# Shaping a minibinder against an ArnR1-like winged helix domain

The target is an ArnR1-like winged helix-turn-helix domain-containing protein from candidate division MSBL1, and the sequence shown may be just one domain of it. The starting design is a helical minibinder of 94 residues. Nothing here has been made or tested: all structures and binding effects are computed.

Target: MRRSKYEVVRDILALAGERSSLSKSKIKRKVGLNYTQVEKYISHLQDKGILLEGREGNPETKYKVSEKGRELKEKLDDVTDYL

Starting design: SDDEEELLKELLELLKELKKIIENGEPDDEEGQKEWKKTFKKVEAKLDRLESSSGFAEFIPRARKIADALTDIRKFFKDLDAEEKREKAARRRN

The binder's helix 3 lies along the target, setting I66, I73, F76 and F77 against a largely nonpolar surface that includes target Y6, V9, L72, L76 and V79. Binder K65, D72, D79 and D81 form salt bridges along the edges. Helix 1 runs alongside, covering target Y6, Y82 and L83.

Each round makes changes to the binder and compares the result with the baseline, the best design up to that point.

## Helix 3 and the nonpolar surface

Problem 1. Binder I66 rests on target D78, V79 and Y82, and binder I73 on target Y6, K75 and L76. What do I66V and I73L do?

Solution. Predicted affinity increases, and both changes enter the baseline. V66 keeps target V79 and Y82 but leaves D78, while L73 adds target V79 to its partners. Farther along, binder E83 and E87 take over contact with target H44 from binder F76. The helix may settle more comfortably, though neither change can be credited alone.

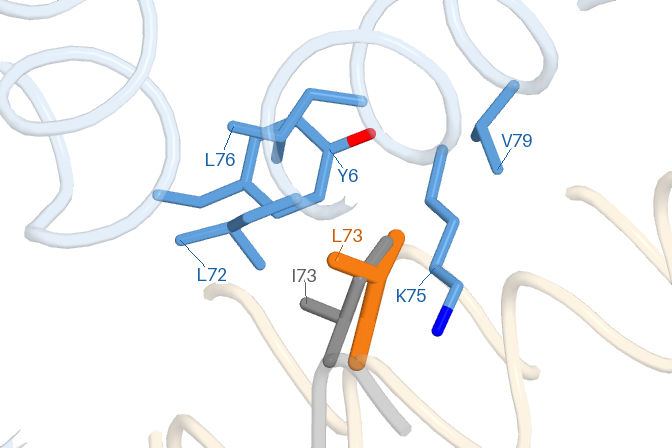
I73L among target Y6, L72, K75, L76 and V79, with the old side chain gray, the new one orange and target residues blue. Here and below, any dashes link polar atoms that lie close in one sampled model; a bond that most other predictions lack is treated as absent in the text.

Problem 2. Binder F76 now touches target K48, I50 and L72. Binder E83 lies against target H44, near the similarly charged D47. How does the design fare with F76L and E83L?

Solution. Computed binding goes down sharply. The leucine at 76 reaches target H44 and L72 but loses K48 and I50, and the one at 83 only grazes the target. Leucine may be too small to fill the space the ring occupied, although the second change could contribute.

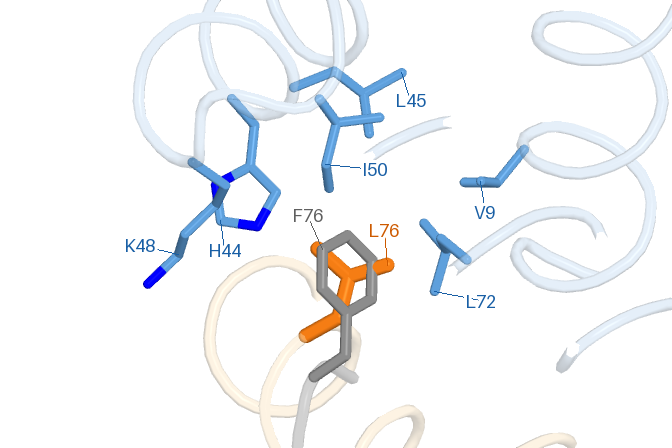
F76L beside target H44, K48, I50 and L72.

Problem 3. Binder R62 leans on target Y82, which binder A63 just brushes. What follows from R62M and A63D?

Solution. The pair is predicted to be severely damaging. The variant cannot be placed reliably on the target, so there are no new contacts to read. An aspartate crowded beside an aromatic ring, and poorly suited to a helix, is a plausible cause, but this remains a guess.

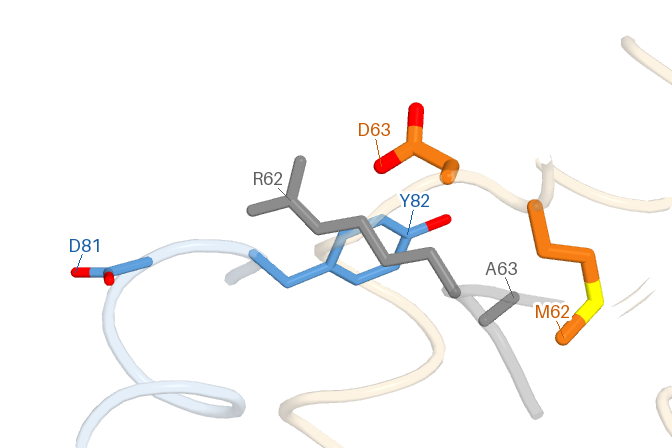
R62M and A63D near target D81 and Y82, with the variant laid onto the baseline's pose.

Problem 4. Binder E23 touches target Y6, and binder F77 nestles among target K5, Y6, V9 and L76. What is the effect of E23F and F77Y?

Solution. The modelled interface deteriorates greatly. F23 touches target Y6 and V79, but Y77 retains only K5 and Y6, losing the aliphatic V9 and L76. Tyrosine's hydroxyl may fit poorly in this greasy recess, and the new ring at 23 may also disturb the packing around target Y6.

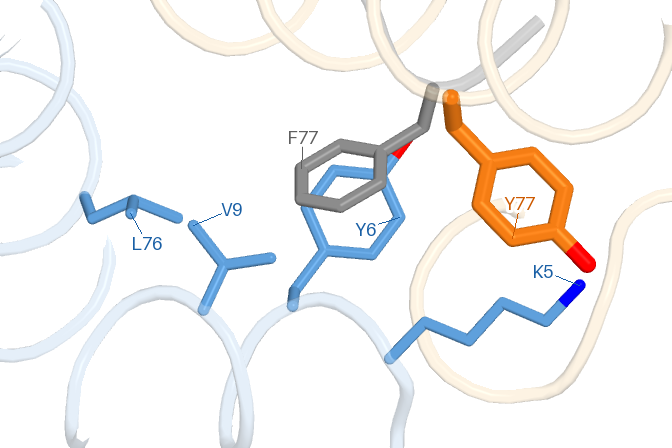
F77Y with target K5, Y6, V9 and L76.

## The two ends of the binding surface

Problem 5. Binder L15 covers target Y82 and L83, while binder K65 forms a salt bridge with target D78. Where do L15Y and K65F lead?

Solution. Predicted affinity decreases. Y15 keeps the same partners, F65 lies against target D78, and binder R62 takes over the salt bridge. At the far end, binder E84 and E87 lose their polar links to target K5 and H44. The bulky rings may shift the binder, but the contacts give no clear explanation.

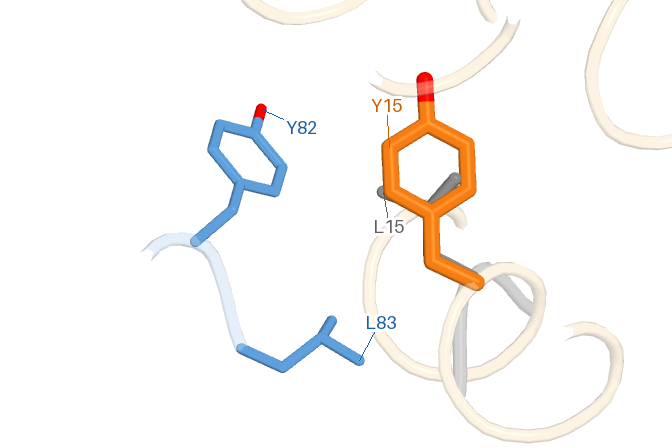
L15Y against target Y82 and L83.

Problem 6. Binder F76 sits by target K48, I50 and L72, and binder E84 pairs with target K5. What happens with F76W and E84L?

Solution. Computed binding goes down. W76 keeps the old partners and also reaches target V9, H44 and L45, while L84 gives up the salt bridge and makes only glancing contact. Either the larger ring fits awkwardly or the lost charge pair may outweigh its benefit. Touching more of the target does not guarantee a better prediction.

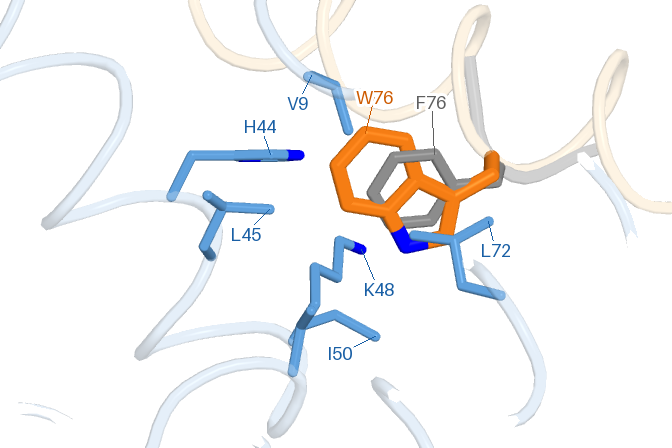
F76W among target V9, H44, L45, K48, I50 and L72.

Problem 7. Binder K19 stretches across target Y6, V79 and L83, and binder L80 touches target K5 and H44. What do K19L and L80W bring?

Solution. The modelled interface improves, and both changes join the baseline. L19 meets the same nonpolar partners without carrying a charge among them. W80 keeps target K5 and H44 and extends to V9 and Y41, while binder E83 gains a salt bridge with target K48. Both a better chemical match at 19 and fuller packing at 80 could help, and their shares cannot be separated.

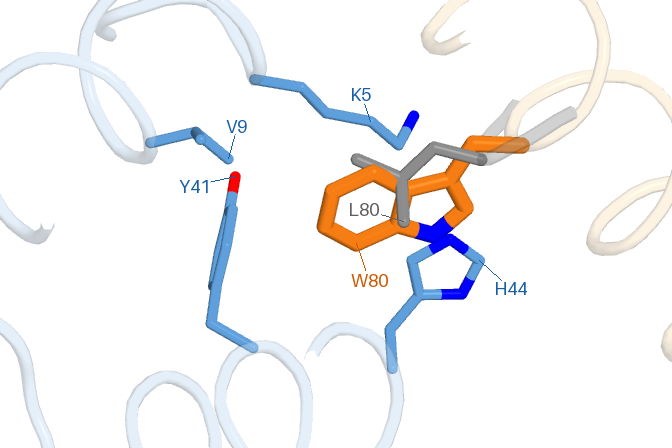
L80W with target K5, V9, Y41 and H44.

## The rim and the residues beside it

Problem 8. In this baseline, binder K65 rests against target D78, and binder D81 makes a salt bridge with target K5. How do K65M and D81E compare?

Solution. They are predicted to be tolerated, without a gain, so the baseline stands. M65 lies on target D78 much as lysine did, and E81 hardly reaches target K5. The salt bridge from 81 seems to contribute little, perhaps because water competes for such charges.

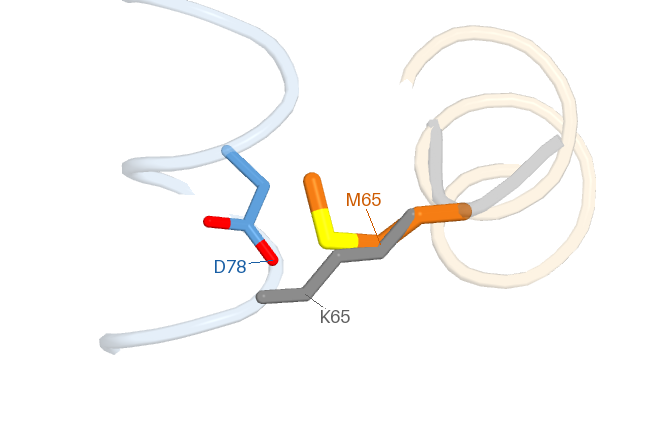
K65M next to target D78.

Problem 9. Binder R62 touches target Y82, and binder K65 touches target D78. What comes of R62I and K65E?

Solution. Computed binding stays about level, and neither change is kept. I62 still meets target Y82, while E65 puts a negative charge near target D78. Any repulsion appears mild, possibly because glutamate can turn toward water. Since arginine proves replaceable here, suspicion for round 3 leans toward A63D.

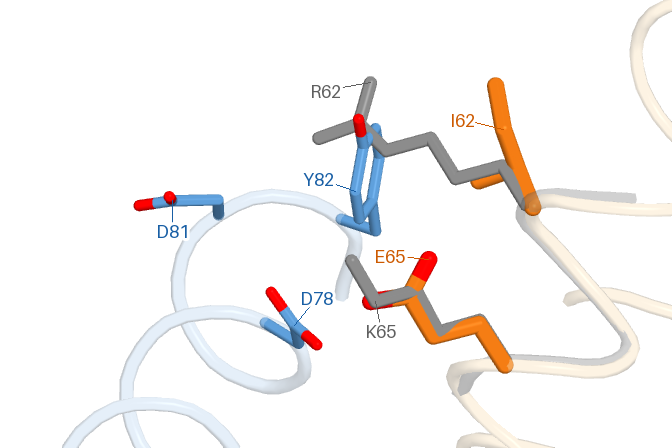
K65E and R62I near target D78, D81 and Y82.

Problem 10. Binder E23 lies on target Y6, close to the acidic E7. Binder L73 contacts target Y6, K75 and L76. What do E23N and L73M do?

Solution. Predicted affinity is essentially unchanged, leaving the baseline in place. N23 hydrogen-bonds to target S4 and touches Y6 and E7. M73 holds target Y6 and L76 and trades K75 for V79. Methionine, flexible and nonpolar, apparently serves much as leucine does.

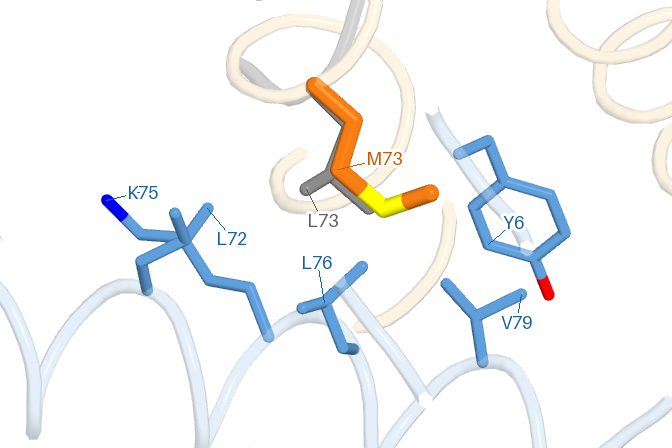
L73M among target Y6, L72, K75, L76 and V79.

Problem 11. Binder E23 again sits by target Y6 and E7, and binder D81 pairs with target K5. What is the result of E23R and D81M?

Solution. The modelled interface holds steady, and the baseline remains. R23 keeps target Y6 and forms a salt bridge with E7, while M81 finds no lasting partner. The gained and lost bridges might cancel, though rounds 8 and 10 suggest that neither site matters much.

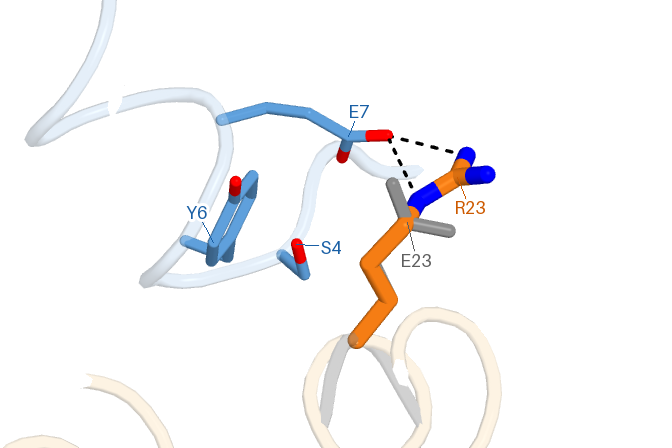
E23R beside target S4, Y6 and E7.

Problem 12. Binder L15 spans target Y82 and L83, with binder R62 also on Y82. How does the design respond to L15I and R62V?

Solution. The changes are predicted to be tolerated but are not adopted. Both new residues touch target Y82, while binder positions 15 and 19 lose target L83. Coverage of that terminal leucine appears partly dispensable.

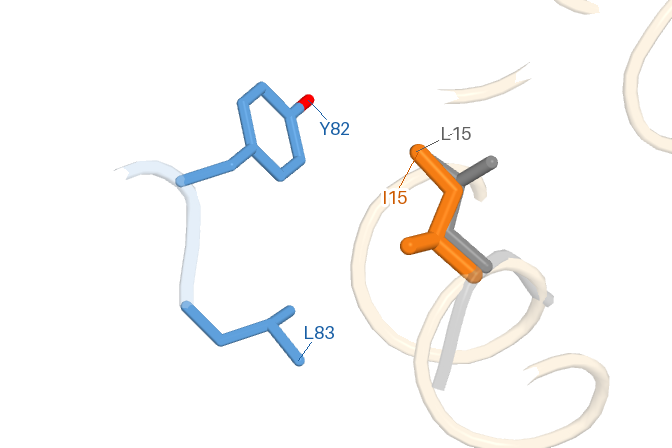
L15I with target Y82 and L83.

## The central patch and its surroundings

Problem 13. Binder K16 touches target L83, and binder L73 sits against target Y6, K75 and L76. What follows from K16L and L73R?

Solution. Predicted affinity decreases steeply. L16 only skims target V79 and T80. R73 keeps target K75 and L76 but leaves Y6, and binder L19 loses target Y6 and L83. A positive charge in a nonpolar patch, next to a target lysine, is the likelier cause, though K16L is not tested alone.

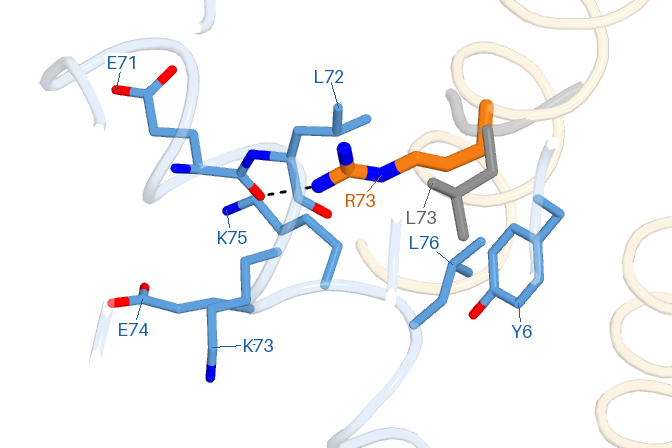
L73R near target Y6, L72, K75 and L76.

Problem 14. Binder F77 fits against target K5, Y6 and V9, and binder D81 pairs with target K5. What happens with F77D and D81Y?

Solution. Computed binding goes far down. D77 makes a salt bridge with target K5 but abandons Y6 and V9, and Y81 has no stable partner. Since other replacements at 81 are tolerated, losing the phenylalanine is probably the main cost. A charge pair seems a poor substitute for its nonpolar packing.

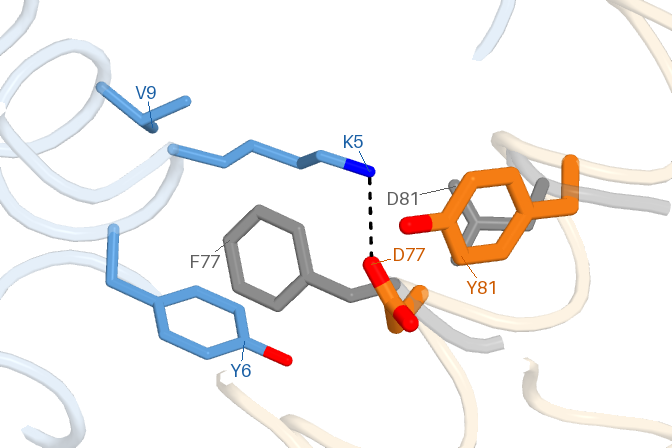
F77D and D81Y beside target K5, Y6 and V9.

## The outer contacts

Problem 15. Binder E23 rests on target Y6 near E7, and binder R62 on target Y82. Where do E23T and R62V leave the design?

Solution. Predicted affinity scarcely moves, so the baseline stays. T23 and V62 each keep their tyrosine partner, although binder L12 and A63 slip off target Y82. Long charged side chains appear unnecessary at both positions.

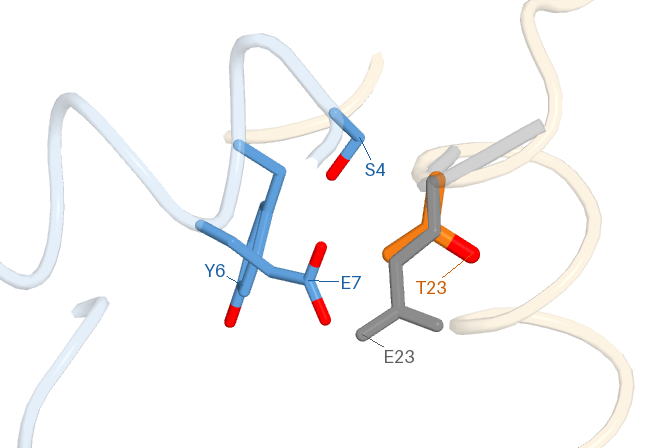
E23T near target S4, Y6 and E7.

Problem 16. Binder D2 has no regular contact with the target, while binder L12 touches target Y82. What do D2P and L12T do?

Solution. This pair is predicted to be neutral and is set aside. P2 remains away from the interface, and T12 only brushes target Y82 and L83. The leucine's contact is probably peripheral, with other binder residues also covering that tyrosine.

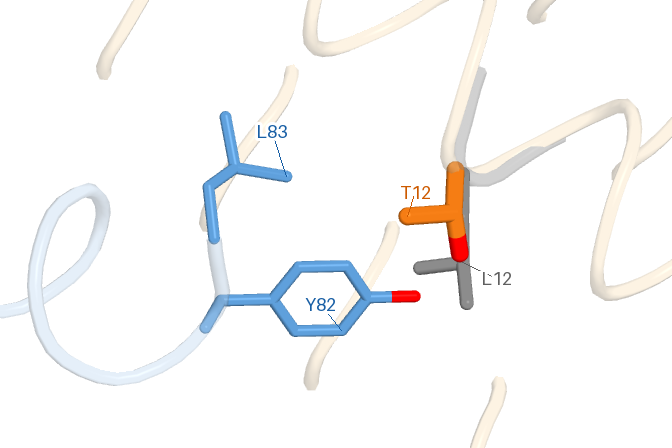
L12T beside target Y82 and L83.

Problem 17. Binder L15 covers target Y82 and L83, and binder E83 forms a salt bridge with target K48. What is the effect of L15A and E83K?

Solution. The modelled interface comes out about the same, and the baseline is retained. A15 keeps target Y82 while binder L12 picks up target L83, perhaps compensating. K83 loses the bridge and lightly touches target H44 and D47. This tolerance at 83 points toward F76L as the trouble in round 2, though the baselines differ.

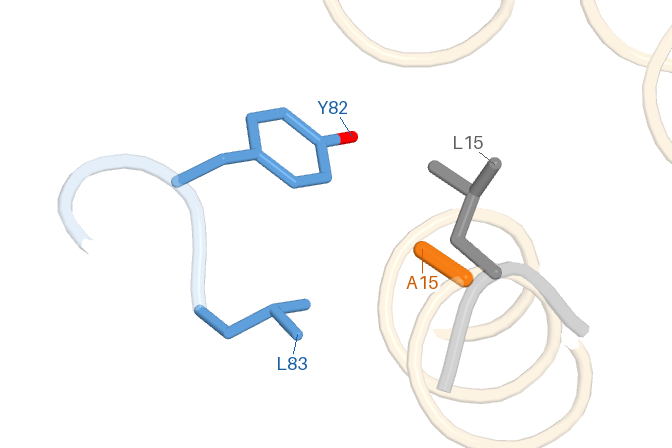
L15A with target Y82 and L83.

Problem 18. Binder K37, in helix 2, lies outside the interface, and binder D81 pairs with target K5. How do K37N and D81E fare?

Solution. Computed binding is much as before, and neither change is carried forward. N37 stays clear of the target, and this time E81 keeps the salt bridge with target K5. Set beside round 8, this suggests that the bridge can come or go with little effect.

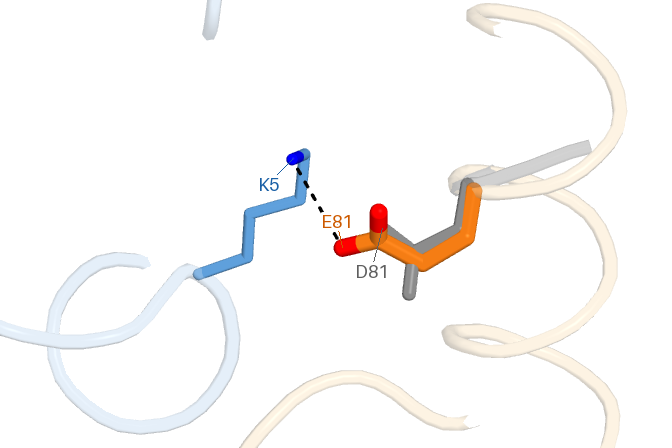
D81E next to target K5.

## What this target wants from a binder

The best design is the baseline from round 7, carrying I66V, I73L, K19L and L80W. Its predicted binding is far better than the starting design's, and its interface is modelled with confidence.

Final design: SDDEEELLKELLELLKELLKIIENGEPDDEEGQKEWKKTFKKVEAKLDRLESSSGFAEFIPRARKVADALTDLRKFFKDWDAEEKREKAARRRN

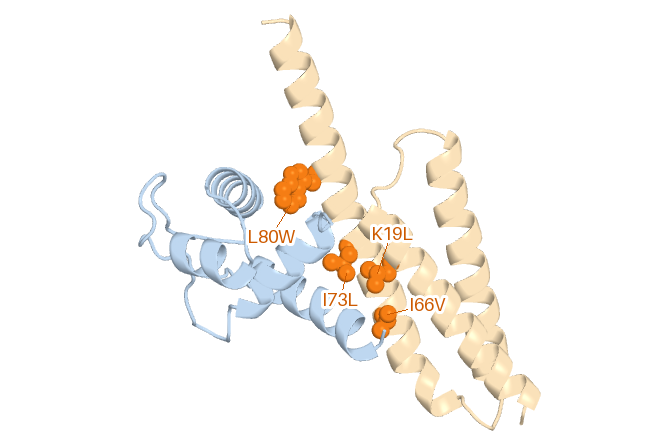
The final complex, with the target pale blue, the binder pale orange and the side chains that differ from the start as orange spheres.

The predictions favor a continuous nonpolar face on helix 3, supported by helix 1. That means valine at binder 66 against target V79 and Y82, leucine or methionine at 73 against target Y6 and L76, and leucine at 19 over target Y6, V79 and L83. Aromatic rings complete the face: F76 by target K48, I50 and L72, F77 on target K5, Y6 and V9, and W80 reaching target V9, Y41 and H44. Because the changes come in pairs, these individual preferences are inferences.

At the rim, the predictions allow variety. Binder positions 12, 15, 23, 62, 65, 81 and 83 all accept some replacements, and rearranging their charge pairs brings no clear gain. They disfavor the variants that put a charge at 63, 73 or 77, replace either phenylalanine, or add aromatic bulk at 15, 23 or 65. Overall, they favor nonpolar side chains sized to fit the central patch over extra salt bridges around it.